Side-chain substitutions in a nanobody against a DUF2969 domain-containing protein

This site posed a mixed chemical problem. A strand offered backbone groups for hydrogen bonding, while a neighboring helix set greasy leucines among glutamates, glutamines and a histidine. A binder had to cover the nonpolar surface without stranding the polar groups. The target was a DUF2969 domain-containing protein, and the binder was a nanobody. All structures and binding effects described here were predicted by computation, and none was measured.

Target sequence: MAKKDKKIEVNVKDIERRHQPVQQVFIGKRLIGEVLADGNRFKALLTADESEFYVRSQEEGLEVVLQQYHLHQG

Starting nanobody: QVQLQESGGGSVQAGGSLTLSCAASGYTISHSIFGWFRQAPGKENEGVAAITAGGVLITYADSVKGRFTISRDNAKDTVYLRMNSLKPEDTAIYYCASLLFLYSVWEINRYWGQGTQVTVSS

In silico complex, binder last:
């Protein structure tokens, strides 16, 4: 099966849980992960297997969510 | 225009080592997520290893943990896969792929290399 370059639209929804910001990350209508504030750091939570990764910023959390999507949608 | 080119494939005996390179050309890729994938004849594409732009997270497939190492050299726009203790089961076409996040338009662009063959004889 030939590999094909793609443009993929990412959507984020900023919500609040227990007075903490949560960034929900979507590909289409599918939630693929969340980035949550955790004190002075952040946590990336993956939807598929509920894995958690501690990161230093919201942007690093988004990167982790996208990296895991990339690896497993491959 | 982004192009990815793998190199370093070849034939080795079981237990041998190879290092694959993935070079981006015609474009400097910053903040790109990279992954190595492989596809054996008659099998689905399998993610082997991935690394974030900042190196925060490196993930390996269970089948290659402890044997393969992904790394990146952003100054050279190159990603590597060092493969040790190779097994016949590792025989496949290996592809690098990048995931470039375009914050200004909230898009990810996924680019694939052309592939490099790795053959491991028993």
């Amino acid at each position: 099966m030939a590999k094909k370059d793609k443009k993929i639209e990412v959507n984020v929804k900023d919500i609040e849980r227990r007075h903490q910001p949560v960034q929900q990350v979507f590909i289409g209508k599918r939630l693929i992960g969340e980035v949550l504030a955790d004190g002075n750091r952040f946590k990336a939570l993956l939807t598929a297997d509920e894995s958690e990764f501690y990161v230093r910023s919201q942007e690093e959390g988004l990167e982790v969510v996208l990296q895991q999507y990339h690896l497993h949608q491959g | 225009q982004v192009q990815l080119q793998e190199s370093g494939g070849g034939s080795v005996q079981a237990g041998g080592s190879l290092t694959l390179s993935c070079a981006a050309s015609g474009y400097t890729i910053s903040h790109s997520i990279f992954g190595w994938f492989r596809q054996a004849p008659g099998k689905e594409n399998e993610g082997v290893a991935a690394i974030t732009a900042g190196g925060v997270l490196i993930t390996y497939a269970d089948s290659v943990k402890g044997r393969f190492t992904i790394s990146r050299d952003n100054a050279k726009d190159t990603v590597y896969l060092r493969m040790n203790s190779l097994k016949p089961e590792d025989t496949a076409i290996y592809y690098c792929a990048s995931l470039l996040f375009l914050y200004s338009v909230w898009e990810i662009n996924r680019y694939w290399g052309q592939g490099t063959q790795v053959t491991v004889s028993s």

Numbering runs sequentially along each chain rather than following an antibody scheme. At the start, the binder's CDR1 and CDR2 loops lay against the helix, and CDR3 paired with the strand. Each mutant was built from and compared with the template, meaning the best design so far. Substituted residues always belong to the binder.

The first mutant had methionine in place of Ile108 in CDR3, and it ranked about the same. Methionine kept the backbone hydrogen bond to the target's Ile8 and still rested against Ile8, Val10, Leu66 and Tyr69. This nonpolar patch apparently accepted either shape, and the template was unchanged.

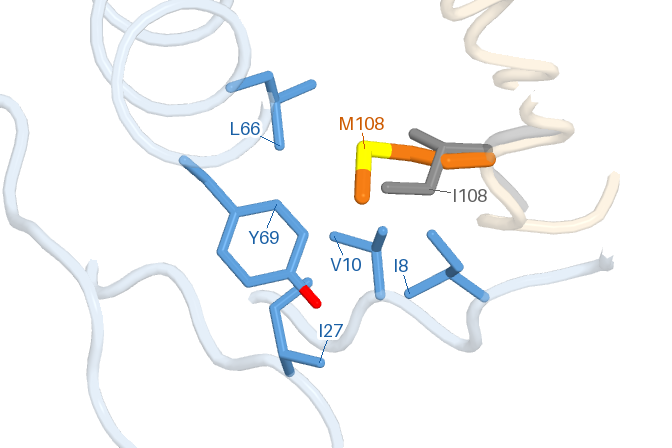
Methionine in place of Ile108, with the old side chain gray, the new one orange and the target's Ile8, Val10, Ile27, Leu66 and Tyr69 blue. Only one of the repeated predictions is pictured each time, with dashes for its possible hydrogen bonds; some don't hold up in repeat predictions, and the text doesn't count them.

Serines in place of Ala53 and Leu57 in CDR2, together with leucine in place of Ile108, improved the modelled interface. Ser53 added a side-chain hydrogen bond to the target's Glu63. Ser57 gave up leucine's packing on the target's Phe53, Val64 and Gln67 but kept its backbone bond to Gln67, while Leu108 preserved isoleucine's contacts. Hydroxyls plausibly suited this acidic stretch, though the credit could not be divided. The mutant became the template.

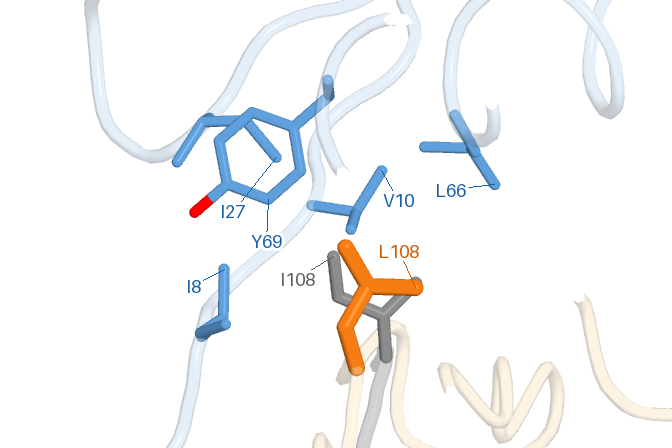
Leucine in place of Ile108, near the target's Ile8, Val10, Leu66 and Tyr69.

Predicted affinity was higher with leucine in place of Phe101 and isoleucine in place of Glu107, both in CDR3. The phenylalanine had touched the target's Val10 and Leu66, whereas leucine met Leu62. Ile107 traded a salt bridge with the target's Lys7 for packing along Lys7 and Glu9, perhaps also easing repulsion from that glutamate. Both were carried forward.

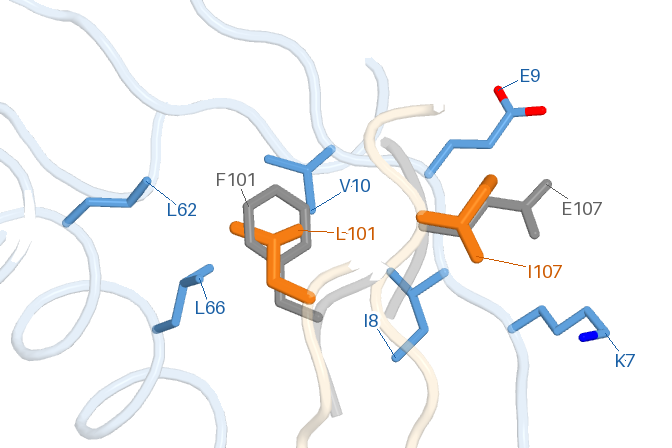
Leucine and isoleucine in place of Phe101 and Glu107, with the target's Lys7, Glu9, Val10, Leu62 and Leu66.

Methionine in place of Phe34 in CDR1, combined with arginine in place of Tyr103 in CDR3, outperformed the template in silico and replaced it. Neither residue at position 34 touched the target consistently. Tyr103 had hydrogen-bonded to the target's Glu59 and leaned on Leu62, while arginine formed a salt bridge with Glu59. Charge pairing was a likely contributor, although Met34 could have acted indirectly.

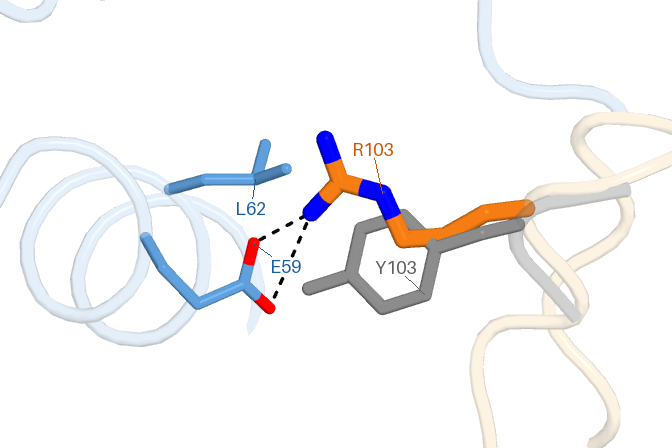
Arginine in place of Tyr103, beside the target's Glu59 and Leu62.

A mutant with leucine in place of Ser57, arginine in place of Leu99 in CDR3 and methionine in place of Ile107 ranked far worse and was discarded. No reliable binding pose emerged. In the template, Ser57 had hydrogen-bonded to the target's Glu60, Leu99 had rested on Leu66 and His70, and Ile107 on Lys7 and Glu9. A lost hydroxyl or a long, charged intruder might have mattered, but the cause remained open.

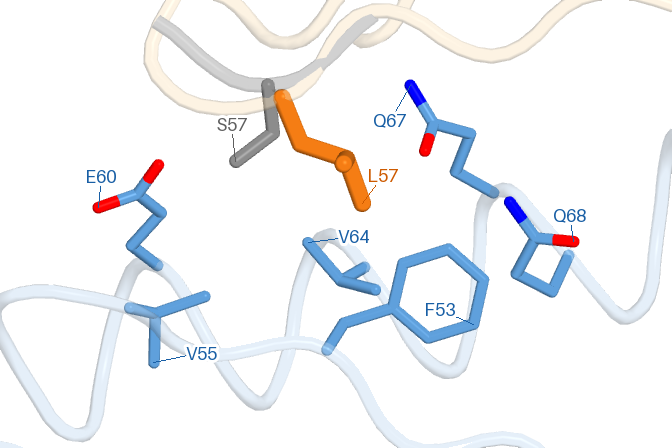
Leucine in place of Ser57, overlaid on the earlier design's pose near the target's Glu60, Val64 and Gln67.

With aspartate in place of Ala50 in CDR2, the modelled interface deteriorated sharply, so alanine stayed. Alanine had fitted against the target's Gln67 and Leu71. Aspartate still hydrogen-bonded to Gln67 and also reached His70, but the binder's Val56 and Ser57 lost hold of the target's Glu60. Burying a carboxylate beside a leucine probably cost more than the added contact repaid.

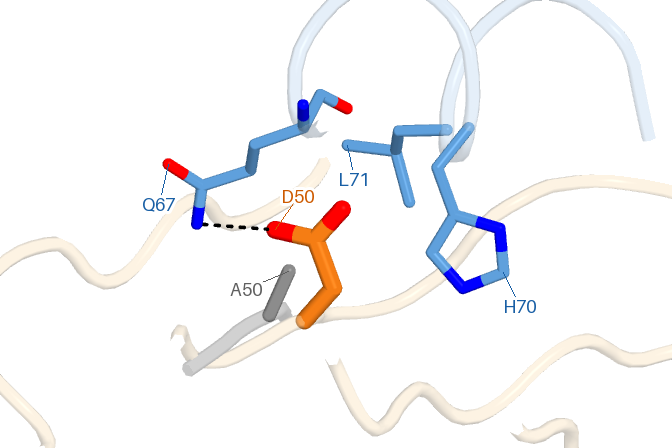
Aspartate in place of Ala50, among the target's Gln67, His70 and Leu71.

Phenylalanine in place of Arg103 was predicted to be harmful and was not kept. The ring lay against the target's Glu59 and Leu62 but could not reproduce the salt bridge. This single substitution suggested that positive charge served better here than nonpolar packing.

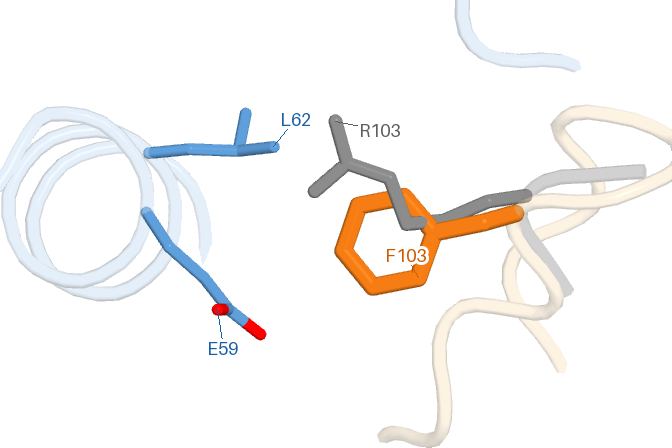
Phenylalanine in place of Arg103, next to the target's Glu59 and Leu62.

Valine in place of Ile33 in CDR1 and histidine in place of Asn109 in CDR3 together underperformed in silico. The shorter valine retained the target's Glu63 and Gln67 but no longer reached Leu66. Position 109 only grazed the target either way, although neighboring Arg110 lost its backbone bond to the target's Lys6. Either loss could have contributed, and the template stood.

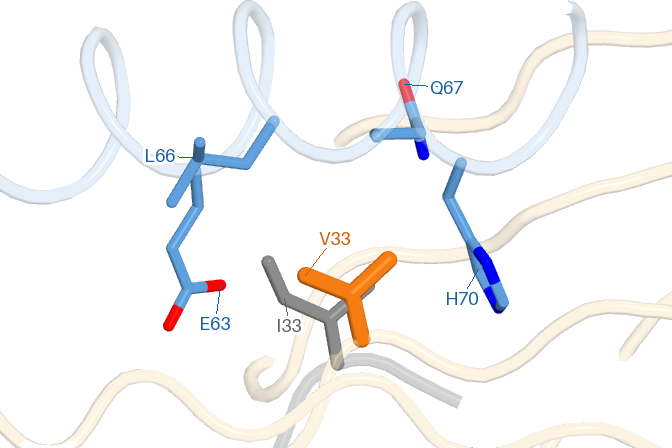
Valine in place of Ile33, facing the target's Glu63, Leu66, Gln67 and His70.

Predicted affinity was much lower with tryptophan in place of Arg110 in CDR3. Arginine had sat near the like-charged Lys6 of the target, yet their backbones were hydrogen-bonded. Tryptophan kept contact with the target's His70 but lost that bond, and the binder's Ala50 lost its own to Gln67. The bulky ring seemed to disturb the strand pairing, and arginine was retained.

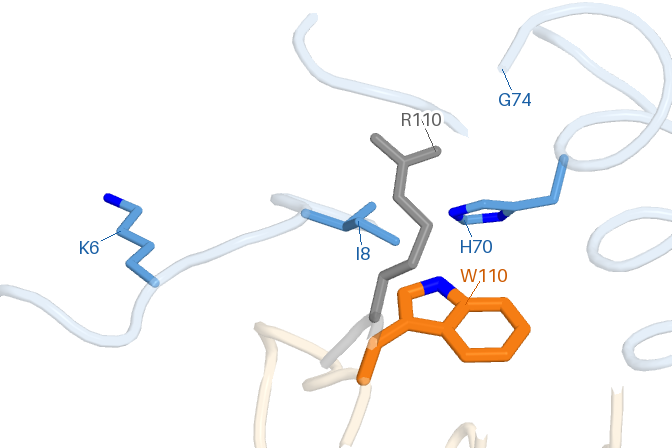
Tryptophan in place of Arg110, with the target's Lys6, Ile8, His70 and Gly74.

The next mutant carried tryptophan in place of Leu108 and phenylalanine in place of Tyr111, both in CDR3, and ranked far worse. Trp108 kept the backbone bond to the target's Ile8 and touched Val10 and Leu66, but stopped packing on Ile8. Position 111 shifted from the target's Asp5 to Lys4. Tryptophan may have been too large for a patch that accepted aliphatic chains, though the pairing left this uncertain. Both were dropped.

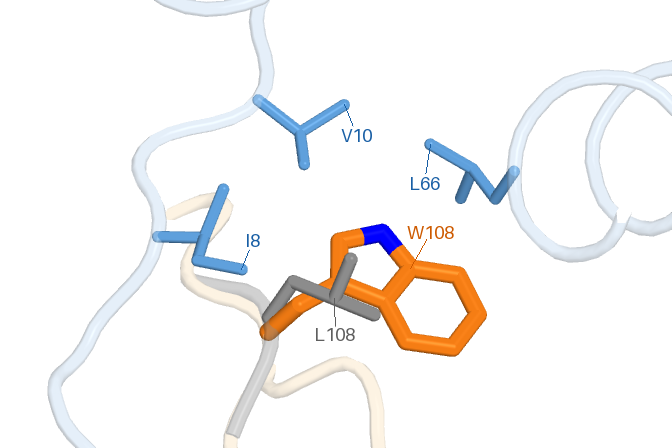
Tryptophan in place of Leu108, against the target's Ile8, Val10 and Leu66.

Glycine in place of Trp106 in CDR3 was predicted to be helpful and entered the template. The backbone bond to the target's Val10 survived, while packing on Val10, Val12 and Leu62 disappeared, as did the salt bridge from the binder's Arg103 to Glu59. Meanwhile, the binder's Thr52 and Ser57 gained hydrogen bonds to the target's Glu60. Removing the ring perhaps let the nanobody settle differently, since the local losses could not explain the gain.

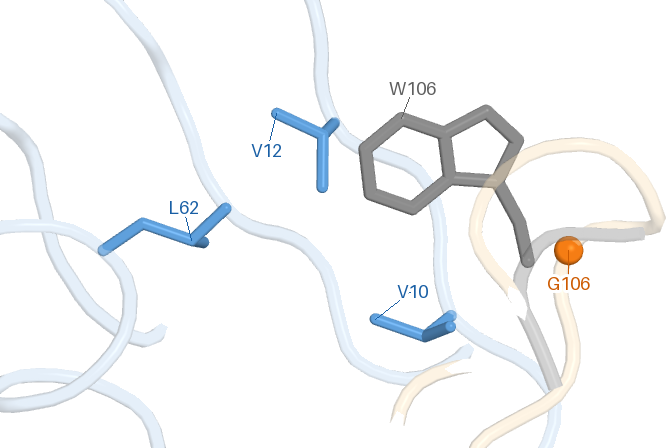
Glycine in place of Trp106, near the target's Val10, Val12 and Leu62.

Tyrosine in place of Arg110 was predicted to be harmless but no improvement, and the template was kept. Unlike tryptophan, it preserved the backbone bond to the target's Lys6, and it packed on Lys6, Ile8 and His70. Relief of charge repulsion may have been offset as the binder's Leu99 and Leu101 slipped off the target's Leu66.

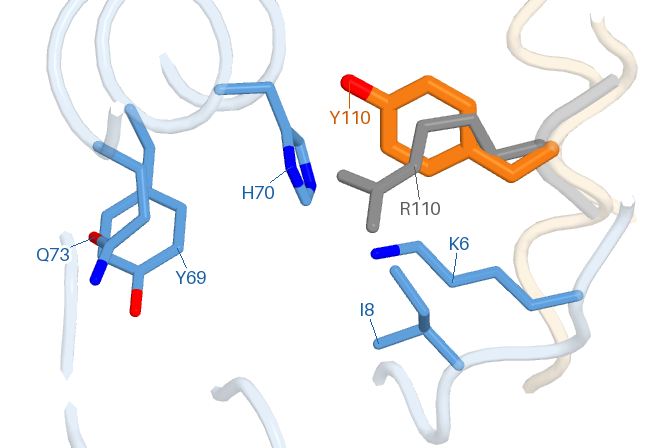
Tyrosine in place of Arg110, with the target's Lys6, Ile8, Tyr69, His70 and Gln73.

Threonine in place of Ser98 in CDR3, with methionine in place of Leu101, made the modelled interface deteriorate badly. Position 98 merely brushed the target's His70 before and after. Leu101 had by then nestled against the target's Val10, Leu62 and Leu66, whereas methionine found no lasting partner, and CDR2 lost bonds to Glu60. The vacated nonpolar patch was one plausible cause. Neither substitution was kept.

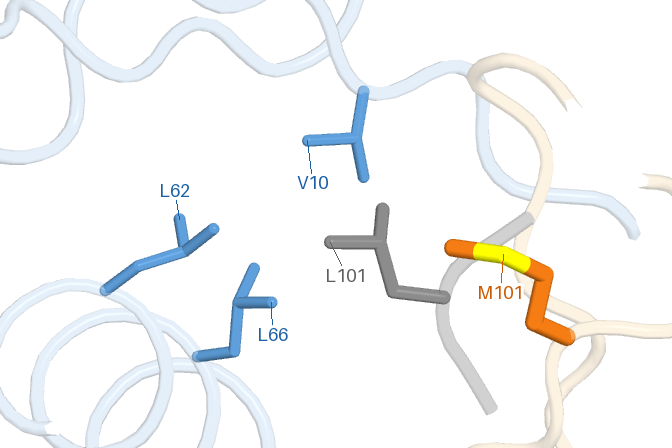
Methionine in place of Leu101, with the target's Val10, Leu62 and Leu66.

Threonine in place of Ser98, this time with glycine in place of Asn109, underperformed heavily in silico and was set aside. Glycine gave up only faint contact with the target's Lys6 and Lys7, which explained little, but CDR2 again lost bonds to Glu60. The shared threonine fell under suspicion, perhaps for altering the loop's shape, although it was never tested alone.

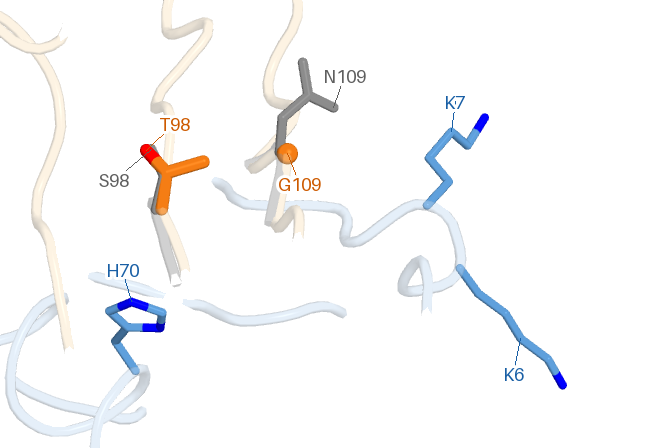
Threonine and glycine in place of Ser98 and Asn109, near the target's Lys6, Lys7 and His70.

Predicted affinity was lower with isoleucine in place of Ala97 and histidine in place of Ser98, so the template stood. Ala97, at the base of CDR3, had made a backbone hydrogen bond to the target's His70, and neither replacement held any stable contact. Larger side chains possibly displaced this part of the loop.

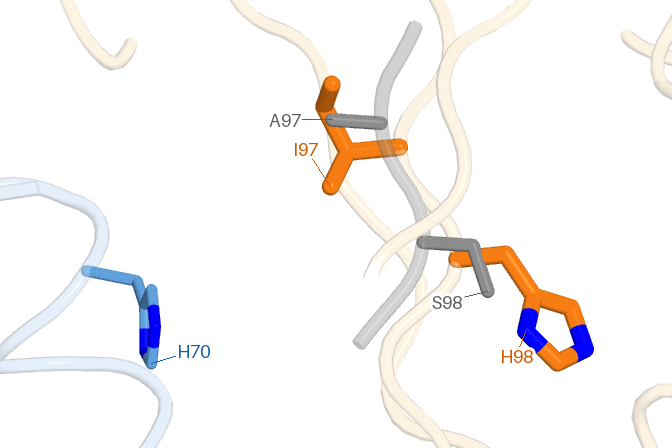
Isoleucine and histidine in place of Ala97 and Ser98, beside the target's His70.

Isoleucine in place of Thr52 in CDR2 ranked worse and was rejected. It still rested on the target's Glu63 and Gln67, but had no hydroxyl to offer Glu60, and the binder's Ser57 lost its bonds to that glutamate too. The threonine apparently supported a small polar network.

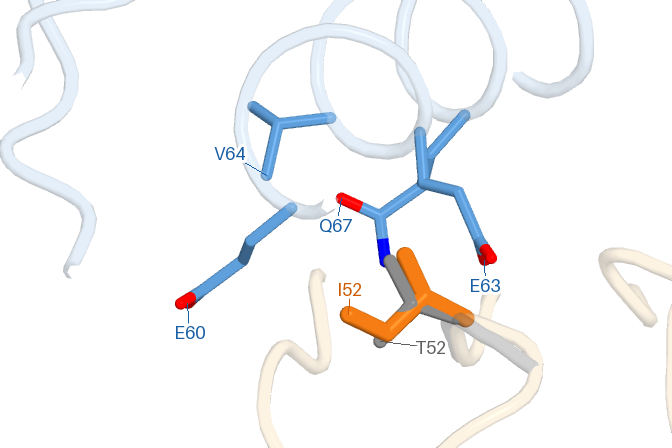
Isoleucine in place of Thr52, among the target's Glu60, Glu63, Val64 and Gln67.

Histidine in place of Arg110 left predicted affinity essentially level, and arginine remained. Histidine kept the backbone bond to the target's Lys6 and hydrogen-bonded to His70, while losing packing on Ile8. Across the variants at this position, intact backbone pairing seemed to matter more than charge.

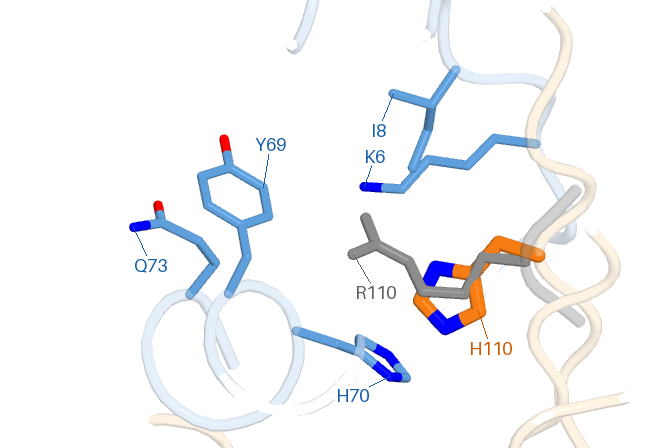
Histidine in place of Arg110, with the target's Lys6, Ile8, Tyr69, His70 and Gln73.

With asparagine in place of Leu99, the modelled interface improved, and the mutant became the template. Leucine's packing on the target's Leu66 and His70 gave way to a hydrogen bond with His70. The binder's Asn109 also bonded to the target's Lys7, and its Trp112 reached His70. A compact, neutral amide appeared to suit the histidine, whereas the long, charged arginine had been part of a mutant that ranked far worse.

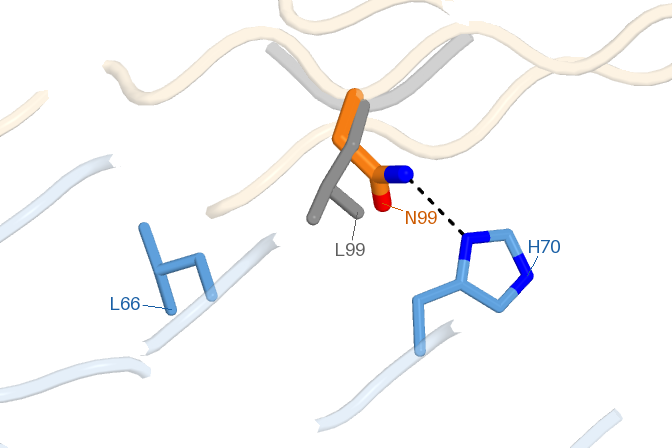
Asparagine in place of Leu99, beside the target's Leu66 and His70.

That design was the best overall and ranked far better than the start, with a confidently predicted interface. It carried Met34, Ser53, Ser57, Asn99, Leu101, Arg103, Gly106, Ile107 and Leu108.

Final nanobody: QVQLQESGGGSVQAGGSLTLSCAASGYTISHSIMGWFRQAPGKENEGVAAITSGGVSITYADSVKGRFTISRDNAKDTVYLRMNSLKPEDTAIYYCASNLLLRSVGILNRYWGQGTQVTVSS

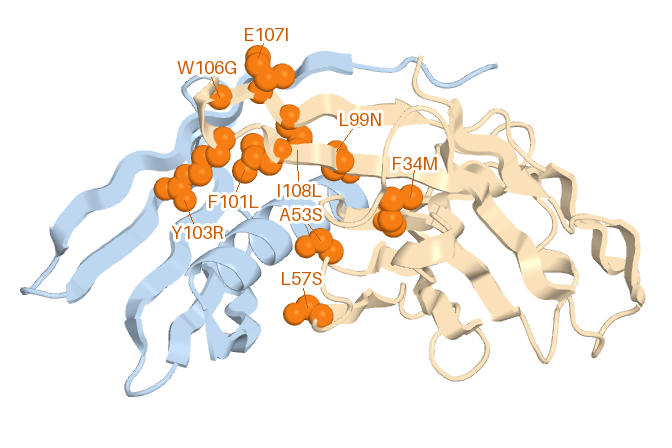
The final complex, with the target pale blue, the binder pale orange and side chains that differ from the start as orange spheres.

Overall, the predictions favored a CDR3 whose backbone at positions 106, 108 and 110 paired with the target's Val10, Ile8 and Lys6. Glycine sufficed at 106, while 110 accepted arginine, tyrosine or histidine. The target's nonpolar patch around Val10 and Leu66 was served by medium aliphatic chains, namely the binder's Ile33, Leu101 and Leu108. Along the helix, the models favored hydroxyls at binder positions 52, 53 and 57 for the target's Glu60 and Glu63, alanine at 50 against Gln67 and Leu71, and asparagine at 99 for His70. Arginine was preferred at 103, where it finally paired with the target's Asp14. The binder's framework residues Phe37 and Trp112 covered the helix end and the target's N-terminal segment.

The predictions argued against aspartate at binder position 50, nonpolar replacements at 52 or 103, and tryptophan at 106 or 110. Less certainly, because these came in combinations, they also disfavored tryptophan at 108, methionine at 101 and added bulk at 97 and 98.